The target is a bacterial DUF6429 domain-containing protein, possibly a single domain of it, and the binder is an antibody Fv.

Target sequence: MRCDEDKVNDAVLALLMLTAHEEGEFAARAWKGHDWDVLNRLHEKGFIGDPVSKAKSVLLTPAGLAKGRKLFEELFAKPS

Starting design: VH: QVQLQESGPGLVKPSETLSLTCTVSGFTVEDNDNHWVRQAPGKGLEWLGVIFLDGTIKYNTPFTSRLTISVDTSKNQFSLKLSSVTAADTAVYYCARQELFGLDHWGQGTLVTVSS VL: EIVLTQSPDFQSVTPKEKVTITCRASQSVFFSLHWYQQKPDQSPKLLIKHGDELDSGIPSRFSGSGSGTDFTLTINSLEAEDAATYYCQQDYKLPPTFGQGTKLEIK

The predicted pose of the binder on its target:
């Protein structure tokens, strides 16, 4: 299966916003229910904390929150 | 190497404006959240404000009418102006970076004394 | 505004002892609490993120625990260079706030 990894990364980051919780001004948690290779790439880019852990959630960084909210709006939000 | 350095006058007269600049190296101001924090002599730490990586600026409530934070991306700097100062504004002023979580790098701090 | 109350305010300690510092928040900050060390005449230094994650380069004798409203910083086997003031800080809500600080001195 051939896919555009950047588009997959963007889609998964946007989808993490659906389960964002304990969301503060500079971080949030989101559930890990996505492909490990994608989560690792998002971590390498600085959008989430290290996904390799026993926790069922990952941390969204300030950059991850900013981009995730923007991508969610662009990809999935209904026009008001 | 990540470095932040505060600069500006160390003595400011009451009722005037305190003005400081943070010059950074080893990272880009627009890719990080950048904060100002102060510490009165012998006292604890007080957060003043932040400029978020998306350009949004937020101030601590007591300072909303007196405080201005700005950024100059061409010089890789961000700045603080505090107007109408009094002796209560005497403190060491720090700039600090937030890359991911917490204030992970701090400037050395600069003492600003408000005195006649 | 979220108030952080540290305990104790001051402690005189003997090298190699275990030291525990607590931070209590006036409302839940979930995981959004950090610890800083400030040695005399120096800038604060980030020690622990999110209650329990050591920042890069921090000695393993430091550890953190807690979530919600109750957080603990532990120094297992205190060393002389650990004499400093320690602050907790929340960034769950604006404005970020600091605890009043805990000063550790060496006996």
């Amino acid at each position: 299966m051939r896919c555009d990894e950047d588009k997959v990364n963007d889609a998964v980051l946007a989808l993490l916003m659906l389960t964002a919780h304990e969301e503060g001004e500079f971080a949030a948690r989101a559930w890990k229910g996505h492909d490990w290779d994608v989560l690792n790439r998002l971590h390498e880019k600085g959008f989430i904390g290290d996904p390799v852990s026993k926790a069922k959630s990952v941390l969204l960084t300030p950059a991850g929150l900013a981009k995730g909210r923007k991508l969610f709006e662009e990809l999935f939000a209904k026009p008001s | 190497q990540v470095q932040l350095q505060e600069s500006g006058p160390g003595l400011v007269k009451p009722s005037e404006t305190l003005s400081l600049t943070c010059t950074v190296s080893g990272f880009t101001v627009e890719d990080n959240d950048n904060h100002w924090v102060r510490q009165a002599p012998g006292k604890g730490l007080e957060w003043l404000g932040v400029i978020f990586l998306d350009g949004t600026i937020k101030y601590n409530t007591p300072f909303t009418s007196r405080l201005t934070i700005s950024v100059d991306t061409s010089k890789n700097q961000f700045s603080l102006k505090l107007s109408s100062v009094t002796a209560a504004d005497t403190a060491v002023y720090y700039c600090a970076r937030q890359e991911l979580f917490g204030l992970d790098h701090w400037g050395q701090g600069t003492l600003v004394t408000v005195s006649s | 505004e979220i108030v952080l109350t540290q305990s104790p305010d001051f402690q005189s300690v003997t090298p190699k002892e275990k030291v525990t510092i607590t931070c209590r928040a006036s409302q839940s900050v979930f995981f959004s609490l950090h610890w800083y060390q400030q040695k005399p005449d120096q800038s604060p230094k980030l020690l622990i993120k999110h209650g329990d994650e050591l920042d890069s380069g921090i000695p393993s004798r430091f550890s953190g625990s807690g979530s919600g409203t109750d957080f603990t910083l532990t120094i297992n086997s205190l060393e002389a260079e650990d004499a400093a003031t320690y602050y907790c800080q929340q960034d769950y809500k604006l404005p970020p706030t600091f605890g009043q600080g805990t000063k550790l001195e060496i006996k």

The target site includes a loop from Glu22 to Ala27, strand residues such as Arg29 and Leu59, and Thr61 leading into a helix at Pro62. Numbering is sequential along each chain.

All structures and outcomes come from computational prediction, with nothing measured in a laboratory. Each candidate is built on and compared with the template, the best design so far.

## Candidate 1

Q: Light-chain Pro96 grazes target Phe26. What does Pro96→Tyr do?

A: The substitution is computed to be strongly unfavorable. No reliable pose emerges, but tyrosine may be too bulky for the space beside Phe26.

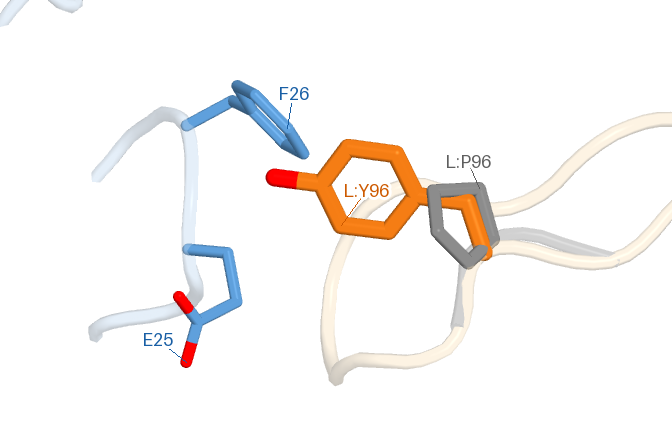
Light-chain Pro96→Tyr overlaid on the template's pose, with the old side chain gray, the new one orange, and target Glu25 and Phe26 blue. Throughout, dashed lines are the polar contacts of just the one model drawn; some don't hold up in repeat predictions, and the text doesn't count them.

## Candidate 2

Q: Heavy-chain Leu100 rests on target Thr61, while light-chain Phe30 and Asp91 meet target Glu22 and Phe26, respectively. How does Leu100→Thr + Phe30→Arg + Asp91→Val fare?

A: It is computed to be strongly unfavorable. The antibody cannot be placed with confidence. Packing may suffer at any of the three positions, so none can be singled out.

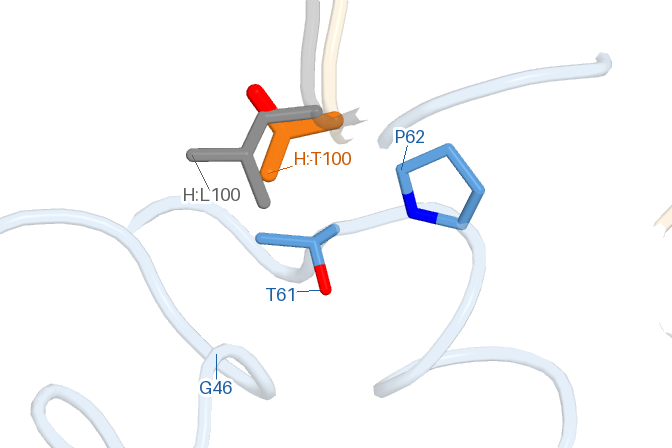
Heavy-chain Leu100→Thr overlaid on the template's pose, near target Gly46, Thr61 and Pro62.

## Candidate 3

Q: Heavy-chain Phe101 covers target Ala27 and Leu59 to Thr61; light-chain Phe31 covers target Glu22, Ala27 to Arg29, and Leu59. What follows from Phe101→Leu + Phe31→Glu?

A: The pair is computed to be unfavorable, and its pose is uncertain. Removing two broad aromatic faces probably costs packing against the target's strands.

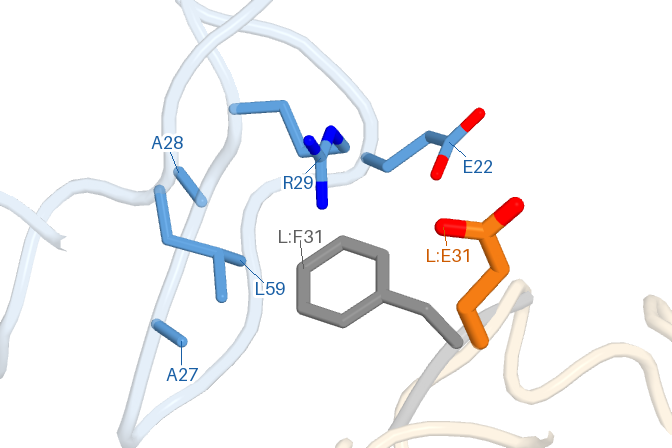
Light-chain Phe31→Glu beside target Glu22, Arg29 and Leu59.

## Candidate 4

Q: Heavy-chain Glu99 brushes target Pro62. Light-chain Tyr92 lies against target Glu23 and Gly24 and shares a backbone hydrogen bond with Glu25. What about Glu99→Arg + Tyr92→Glu?

A: The computed effect is unfavorable, with no dependable pose. The acidic target loop may repel the new glutamate, though the arginine could also contribute.

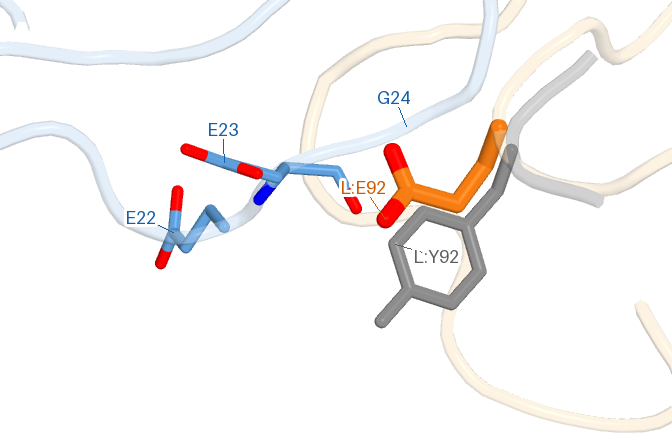
Light-chain Tyr92→Glu beside target Glu22, Glu23 and Gly24.

## Candidate 5

Q: Against that same acidic loop, how does light-chain Tyr92→Lys do?

A: It is computed to be unfavorable. The new contacts are unresolved, but a complementary charge apparently cannot replace the ring's packing.

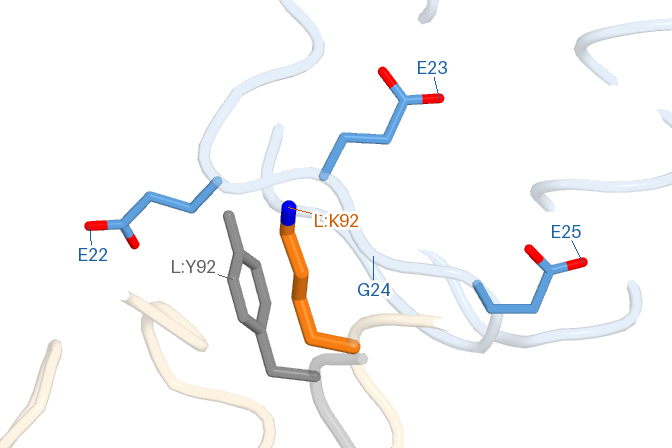
Light-chain Tyr92→Lys along target Glu22 to Glu25.

## Candidate 6

Q: Heavy-chain His35 sits against target Phe26. What is the effect of His35→Val?

A: This change is computed to be strongly unfavorable, leaving no trustworthy pose. Short, branched valine may fail to reach Phe26 as the flat histidine ring does.

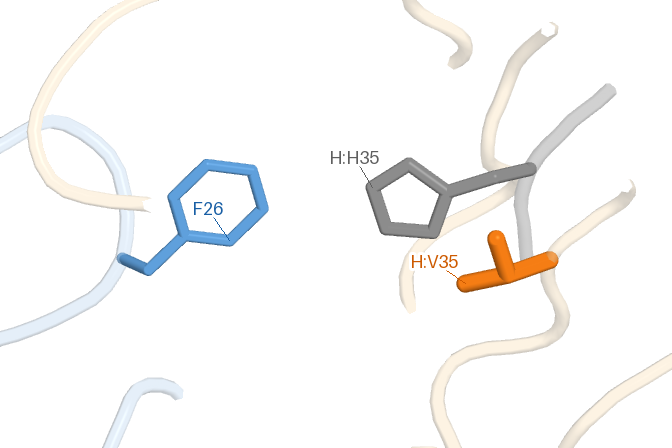
Heavy-chain His35→Val beside target Phe26.

## Candidate 7

Q: Light-chain Tyr92 lies over target Glu23 and Gly24. What happens with Tyr92→Asp?

A: Aspartate is computed to be strongly unfavorable, and no pose is convincing. It loses the ring, as lysine does, and also brings negative charge to an acidic loop, which may explain the larger penalty.

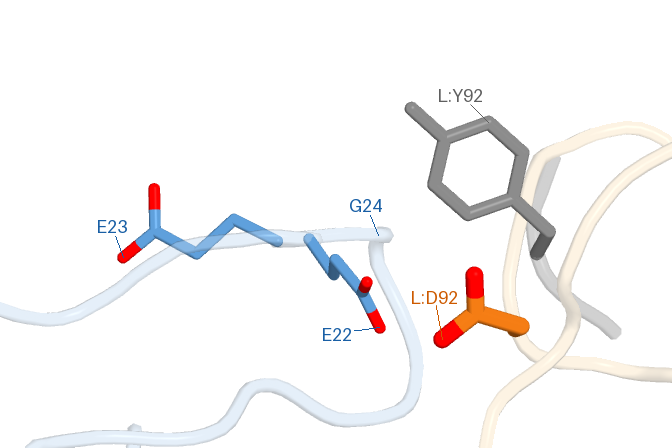
Light-chain Tyr92→Asp near target Glu22, Glu23 and Gly24.

## Candidate 8

Q: Heavy-chain Glu99 skims target Pro62, and heavy-chain Leu100 leans on target Thr61. How does Glu99→Lys + Leu100→Gly fare?

A: The pair is computed to be favorable and becomes the template. In a shifted pose, Lys99 lightly touches target Glu44 and Lys45, while Gly100 grazes target Gly46, Thr61 and Pro62. Heavy-chain Phe52 and Gln98 gain target Pro62, although heavy-chain His35 and Gln98 leave target Phe26. Charge reversal near Glu44 or a more flexible loop could be responsible.

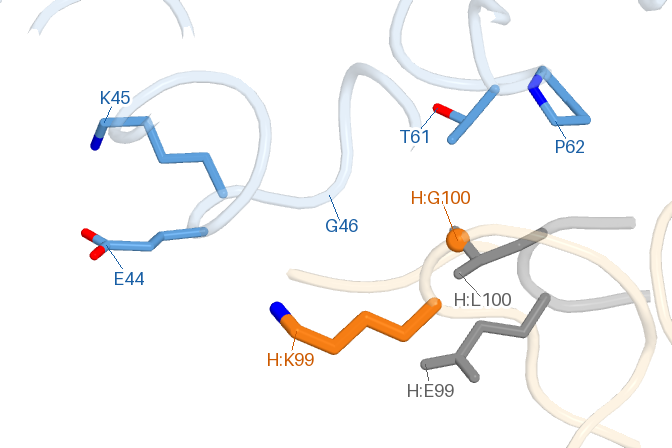
Heavy-chain Glu99→Lys + Leu100→Gly with target Glu44 to Gly46, Thr61 and Pro62.

## Candidate 9

Q: Heavy-chain Lys58 just reaches target Glu25 and Phe26, and heavy-chain Gln98 now rests on target Pro62. What does Lys58→His + Gln98→Phe do?

A: Together they are computed to be unfavorable. His58 makes no lasting contact, while Phe98 spans target Phe26 and Pro62. The pose moves, and among other gains and losses, heavy-chain Phe101 leaves target Leu60. The new ring may displace its neighbors, but its effect is not isolated.

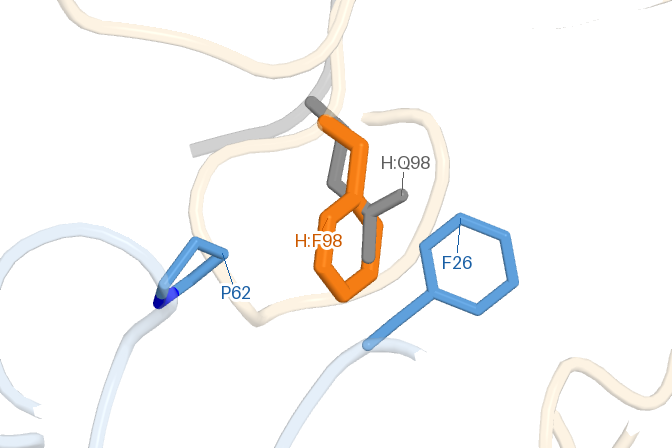
Heavy-chain Gln98→Phe near target Phe26 and Pro62, with the template overlaid on the new pose.

## Candidate 10

Q: Heavy-chain Gln98 meets target Pro62, heavy-chain Gly100 skims target Gly46, Thr61 and Pro62, and light-chain Pro96 presses on target Phe26. What comes of Gln98→Ile + Gly100→Leu + Pro96→Val?

A: Computed to be strongly favorable, all three are carried forward. Ile98 bridges target Phe26 and Pro62, the restored Leu100 covers Gly46 and Thr61, and Val96 keeps the Phe26 contact. As the pose shifts, heavy-chain Asp33 and His35 also close onto Phe26. Fuller nonpolar packing is a plausible cause, with credit going to the set.

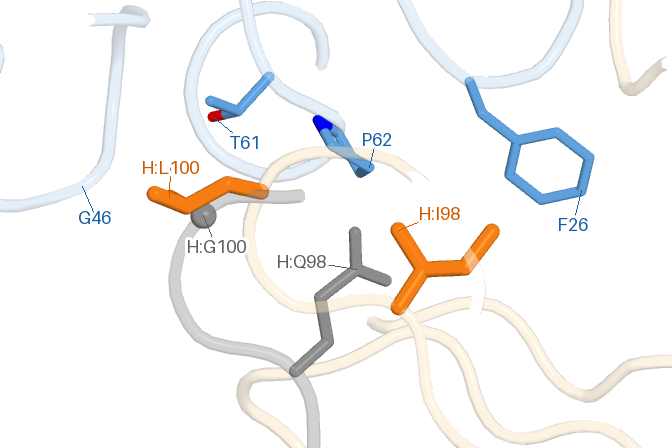
Heavy-chain Gln98→Ile + Gly100→Leu with target Phe26, Gly46, Thr61 and Pro62.

## Candidate 11

Q: Light-chain Phe30 lies against target Glu22. How does Phe30→Ser compare?

A: Serine is computed to be unfavorable. It hydrogen-bonds to Glu22, but light-chain Tyr92 loses its packing against target Glu23. An exposed hydrogen bond, competing with water, probably offers less than the ring does.

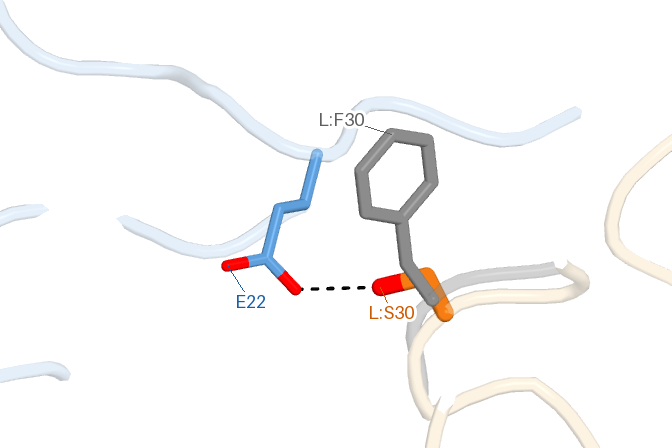
Light-chain Phe30→Ser beside target Glu22.

## Candidate 12

Q: Light-chain Phe31 spans target Glu22, Ala27 to Arg29, and Leu59. What does Phe31→Leu do?

A: The result is computed to be strongly unfavorable. Leucine retains only a glancing contact with Arg29, suggesting that this surface needs a ring's breadth as well as its hydrophobicity.

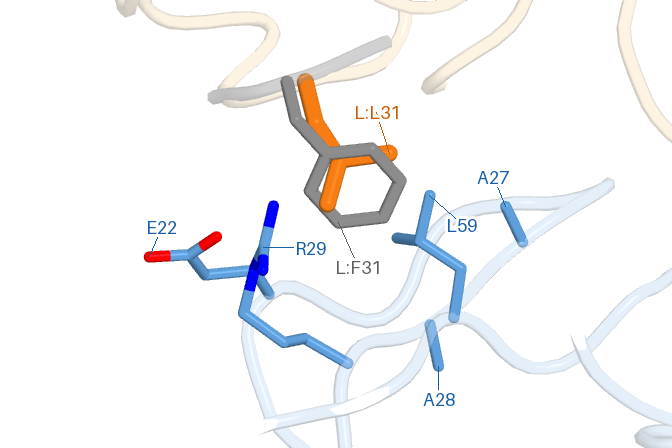
Light-chain Phe31→Leu with target Glu22, Ala27 to Arg29, and Leu59.

## Candidate 13

Q: Heavy-chain Ile98 bridges target Phe26 and Pro62; heavy-chain Phe101 covers target Ala27, Gly49 and Leu59 to Thr61. What about Ile98→Ala + Phe101→Leu?

A: This combination is computed to be strongly unfavorable and yields no reliable pose. Shrinking both side chains likely leaves gaps in the interface.

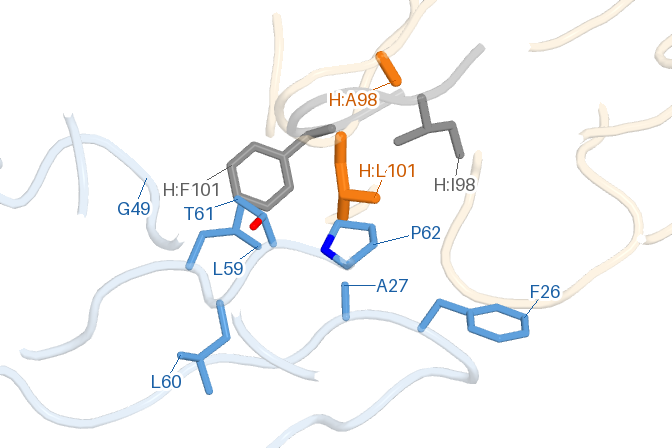
Heavy-chain Ile98→Ala + Phe101→Leu near target Phe26, Ala27, Gly49 and Leu59 to Pro62.

## Candidate 14

Q: Heavy-chain Leu100 contacts target Gly46 and Thr61, and light-chain Leu94 contacts target Glu25 and Phe26. How does Leu100→Met + Leu94→His fare?

A: The computed outcome is strongly unfavorable. Both positions keep their partners, Met100 adds target His43 and Gly49, and His94 adds a backbone hydrogen bond with target Glu25. However, heavy-chain Asp33 and Ile98 lose target Pro62, which may outweigh those additions.

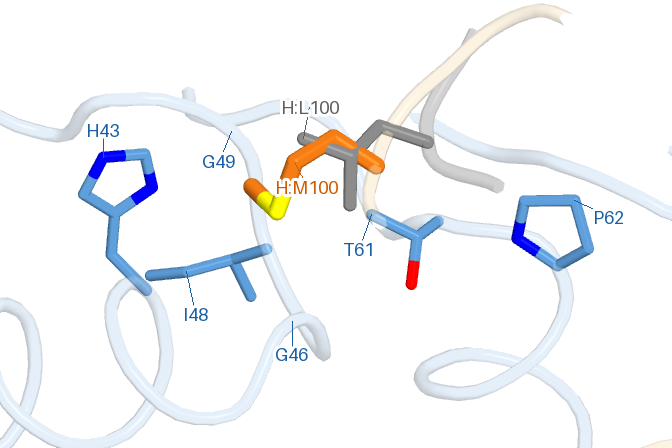
Heavy-chain Leu100→Met among target His43, Gly46, Gly49, Thr61 and Pro62.

## Candidate 15

Q: Heavy-chain His35 and light-chain Leu94 both touch target Phe26, and Leu94 also meets target Glu25. What follows from His35→Met + Leu94→Asn?

A: These substitutions are computed to be unfavorable. Met35 stays on Phe26, joined by heavy-chain Val50, while Asn94 hydrogen-bonds to Glu25 but leaves Phe26. Uncovering that side of the target ring may be the cost, though methionine could share the blame.

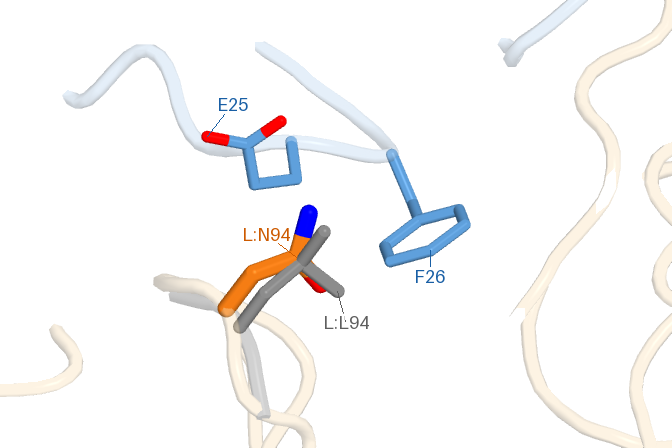
Light-chain Leu94→Asn beside target Glu25 and Phe26.

## Candidate 16

Q: Heavy-chain Ile98 sits against target Phe26 and Pro62. What is the effect of Ile98→Leu?

A: Leucine is computed to be favorable and enters the template. It keeps both contacts, and heavy-chain Val50 now reaches Phe26. Moving the branch point one carbon outward probably allows a snugger fit at the same volume.

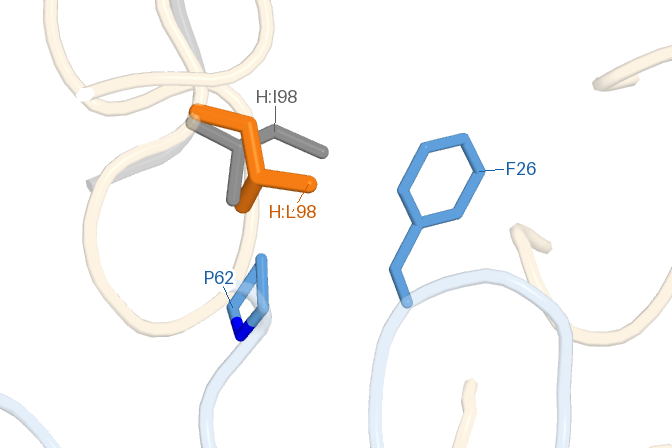
Heavy-chain Ile98→Leu with target Phe26 and Pro62.

## Candidate 17

Q: Heavy-chain Phe101 lies across target Ala27, Gly49 and Leu59 to Thr61. How does Phe101→Trp compare?

A: The larger ring is computed to be unfavorable. It hydrogen-bonds to the target's Leu60 backbone but gives up Ala27. Heavy-chain Leu53 and Leu100 lose target Pro62 and Gly46, respectively, and light-chain Val96 loses target Phe26. The extra bulk may pry these neighbors away.

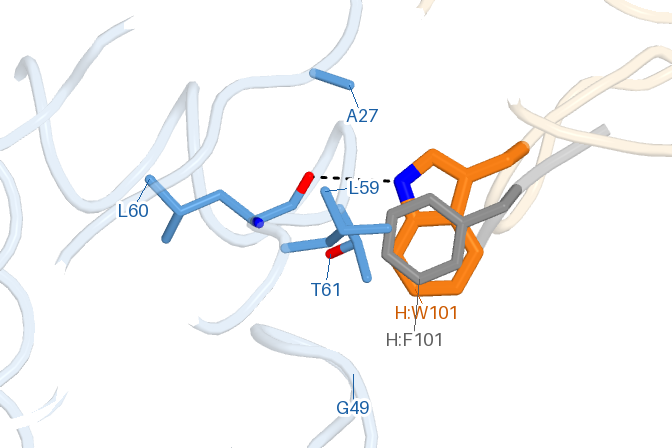
Heavy-chain Phe101→Trp against target Ala27, Gly49 and Leu59 to Thr61.

## Candidate 18

Q: Heavy-chain Leu98 touches target Phe26 and Pro62, while heavy-chain Phe101 and light-chain Phe31 cover the surface around target Ala27 and Leu59. What does Leu98→Tyr + Phe101→Asp + Phe31→Glu do?

A: The set is computed to be strongly unfavorable, with no credible pose. Burying two carboxylates in place of rings is probably costly, and tyrosine may add crowding.

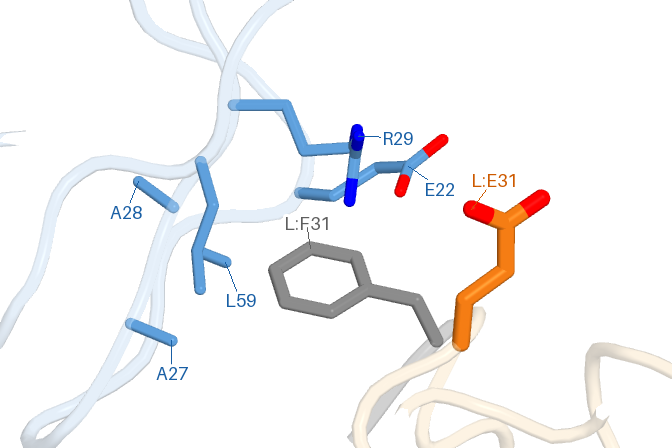
Light-chain Phe31→Glu near target Glu22, Ala27 to Arg29, and Leu59.

## The resulting design

Candidate 16 is the best overall, carrying heavy-chain Gln98→Leu + Glu99→Lys and light-chain Pro96→Val. Relative to the start it is computed to be strongly favorable, and its interface is predicted with confidence.

Final design: VH: QVQLQESGPGLVKPSETLSLTCTVSGFTVEDNDNHWVRQAPGKGLEWLGVIFLDGTIKYNTPFTSRLTISVDTSKNQFSLKLSSVTAADTAVYYCARLKLFGLDHWGQGTLVTVSS VL: EIVLTQSPDFQSVTPKEKVTITCRASQSVFFSLHWYQQKPDQSPKLLIKHGDELDSGIPSRFSGSGSGTDFTLTINSLEAEDAATYYCQQDYKLPVTFGQGTKLEIK

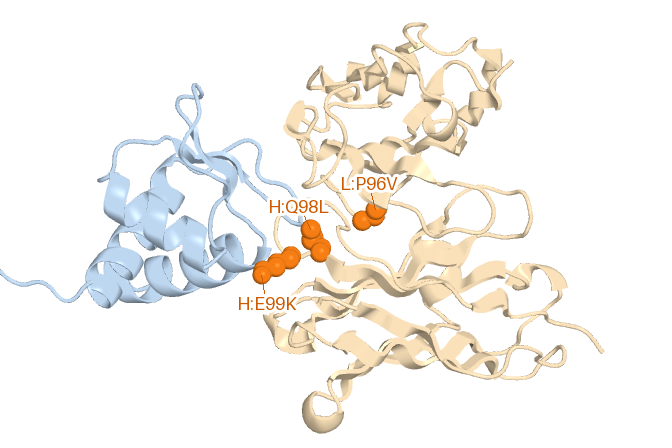
The final complex, with the target pale blue, the binder pale orange, and side chains that differ from the start as orange spheres.

The predictions favor a close-fitting pocket around target Phe26, with heavy-chain His35 and Phe52 and light-chain Leu94 and Val96 among its walls. Heavy-chain position 98 does best with a medium aliphatic side chain, preferably leucine, that also reaches target Pro62. Heavy-chain Lys99 and Leu100 accompany this arrangement, though neither they nor light-chain Val96 are tested alone.

Around that pocket, the predictions favor aromatic rings: phenylalanine at heavy-chain 101 and light-chain 31 over the target's strands, and light-chain Phe30 and Tyr92 along its acidic loop. They argue against replacing these rings with smaller or charged side chains, putting tyrosine at light-chain 96 or tryptophan at heavy-chain 101, and trading broad packing for a single hydrogen bond.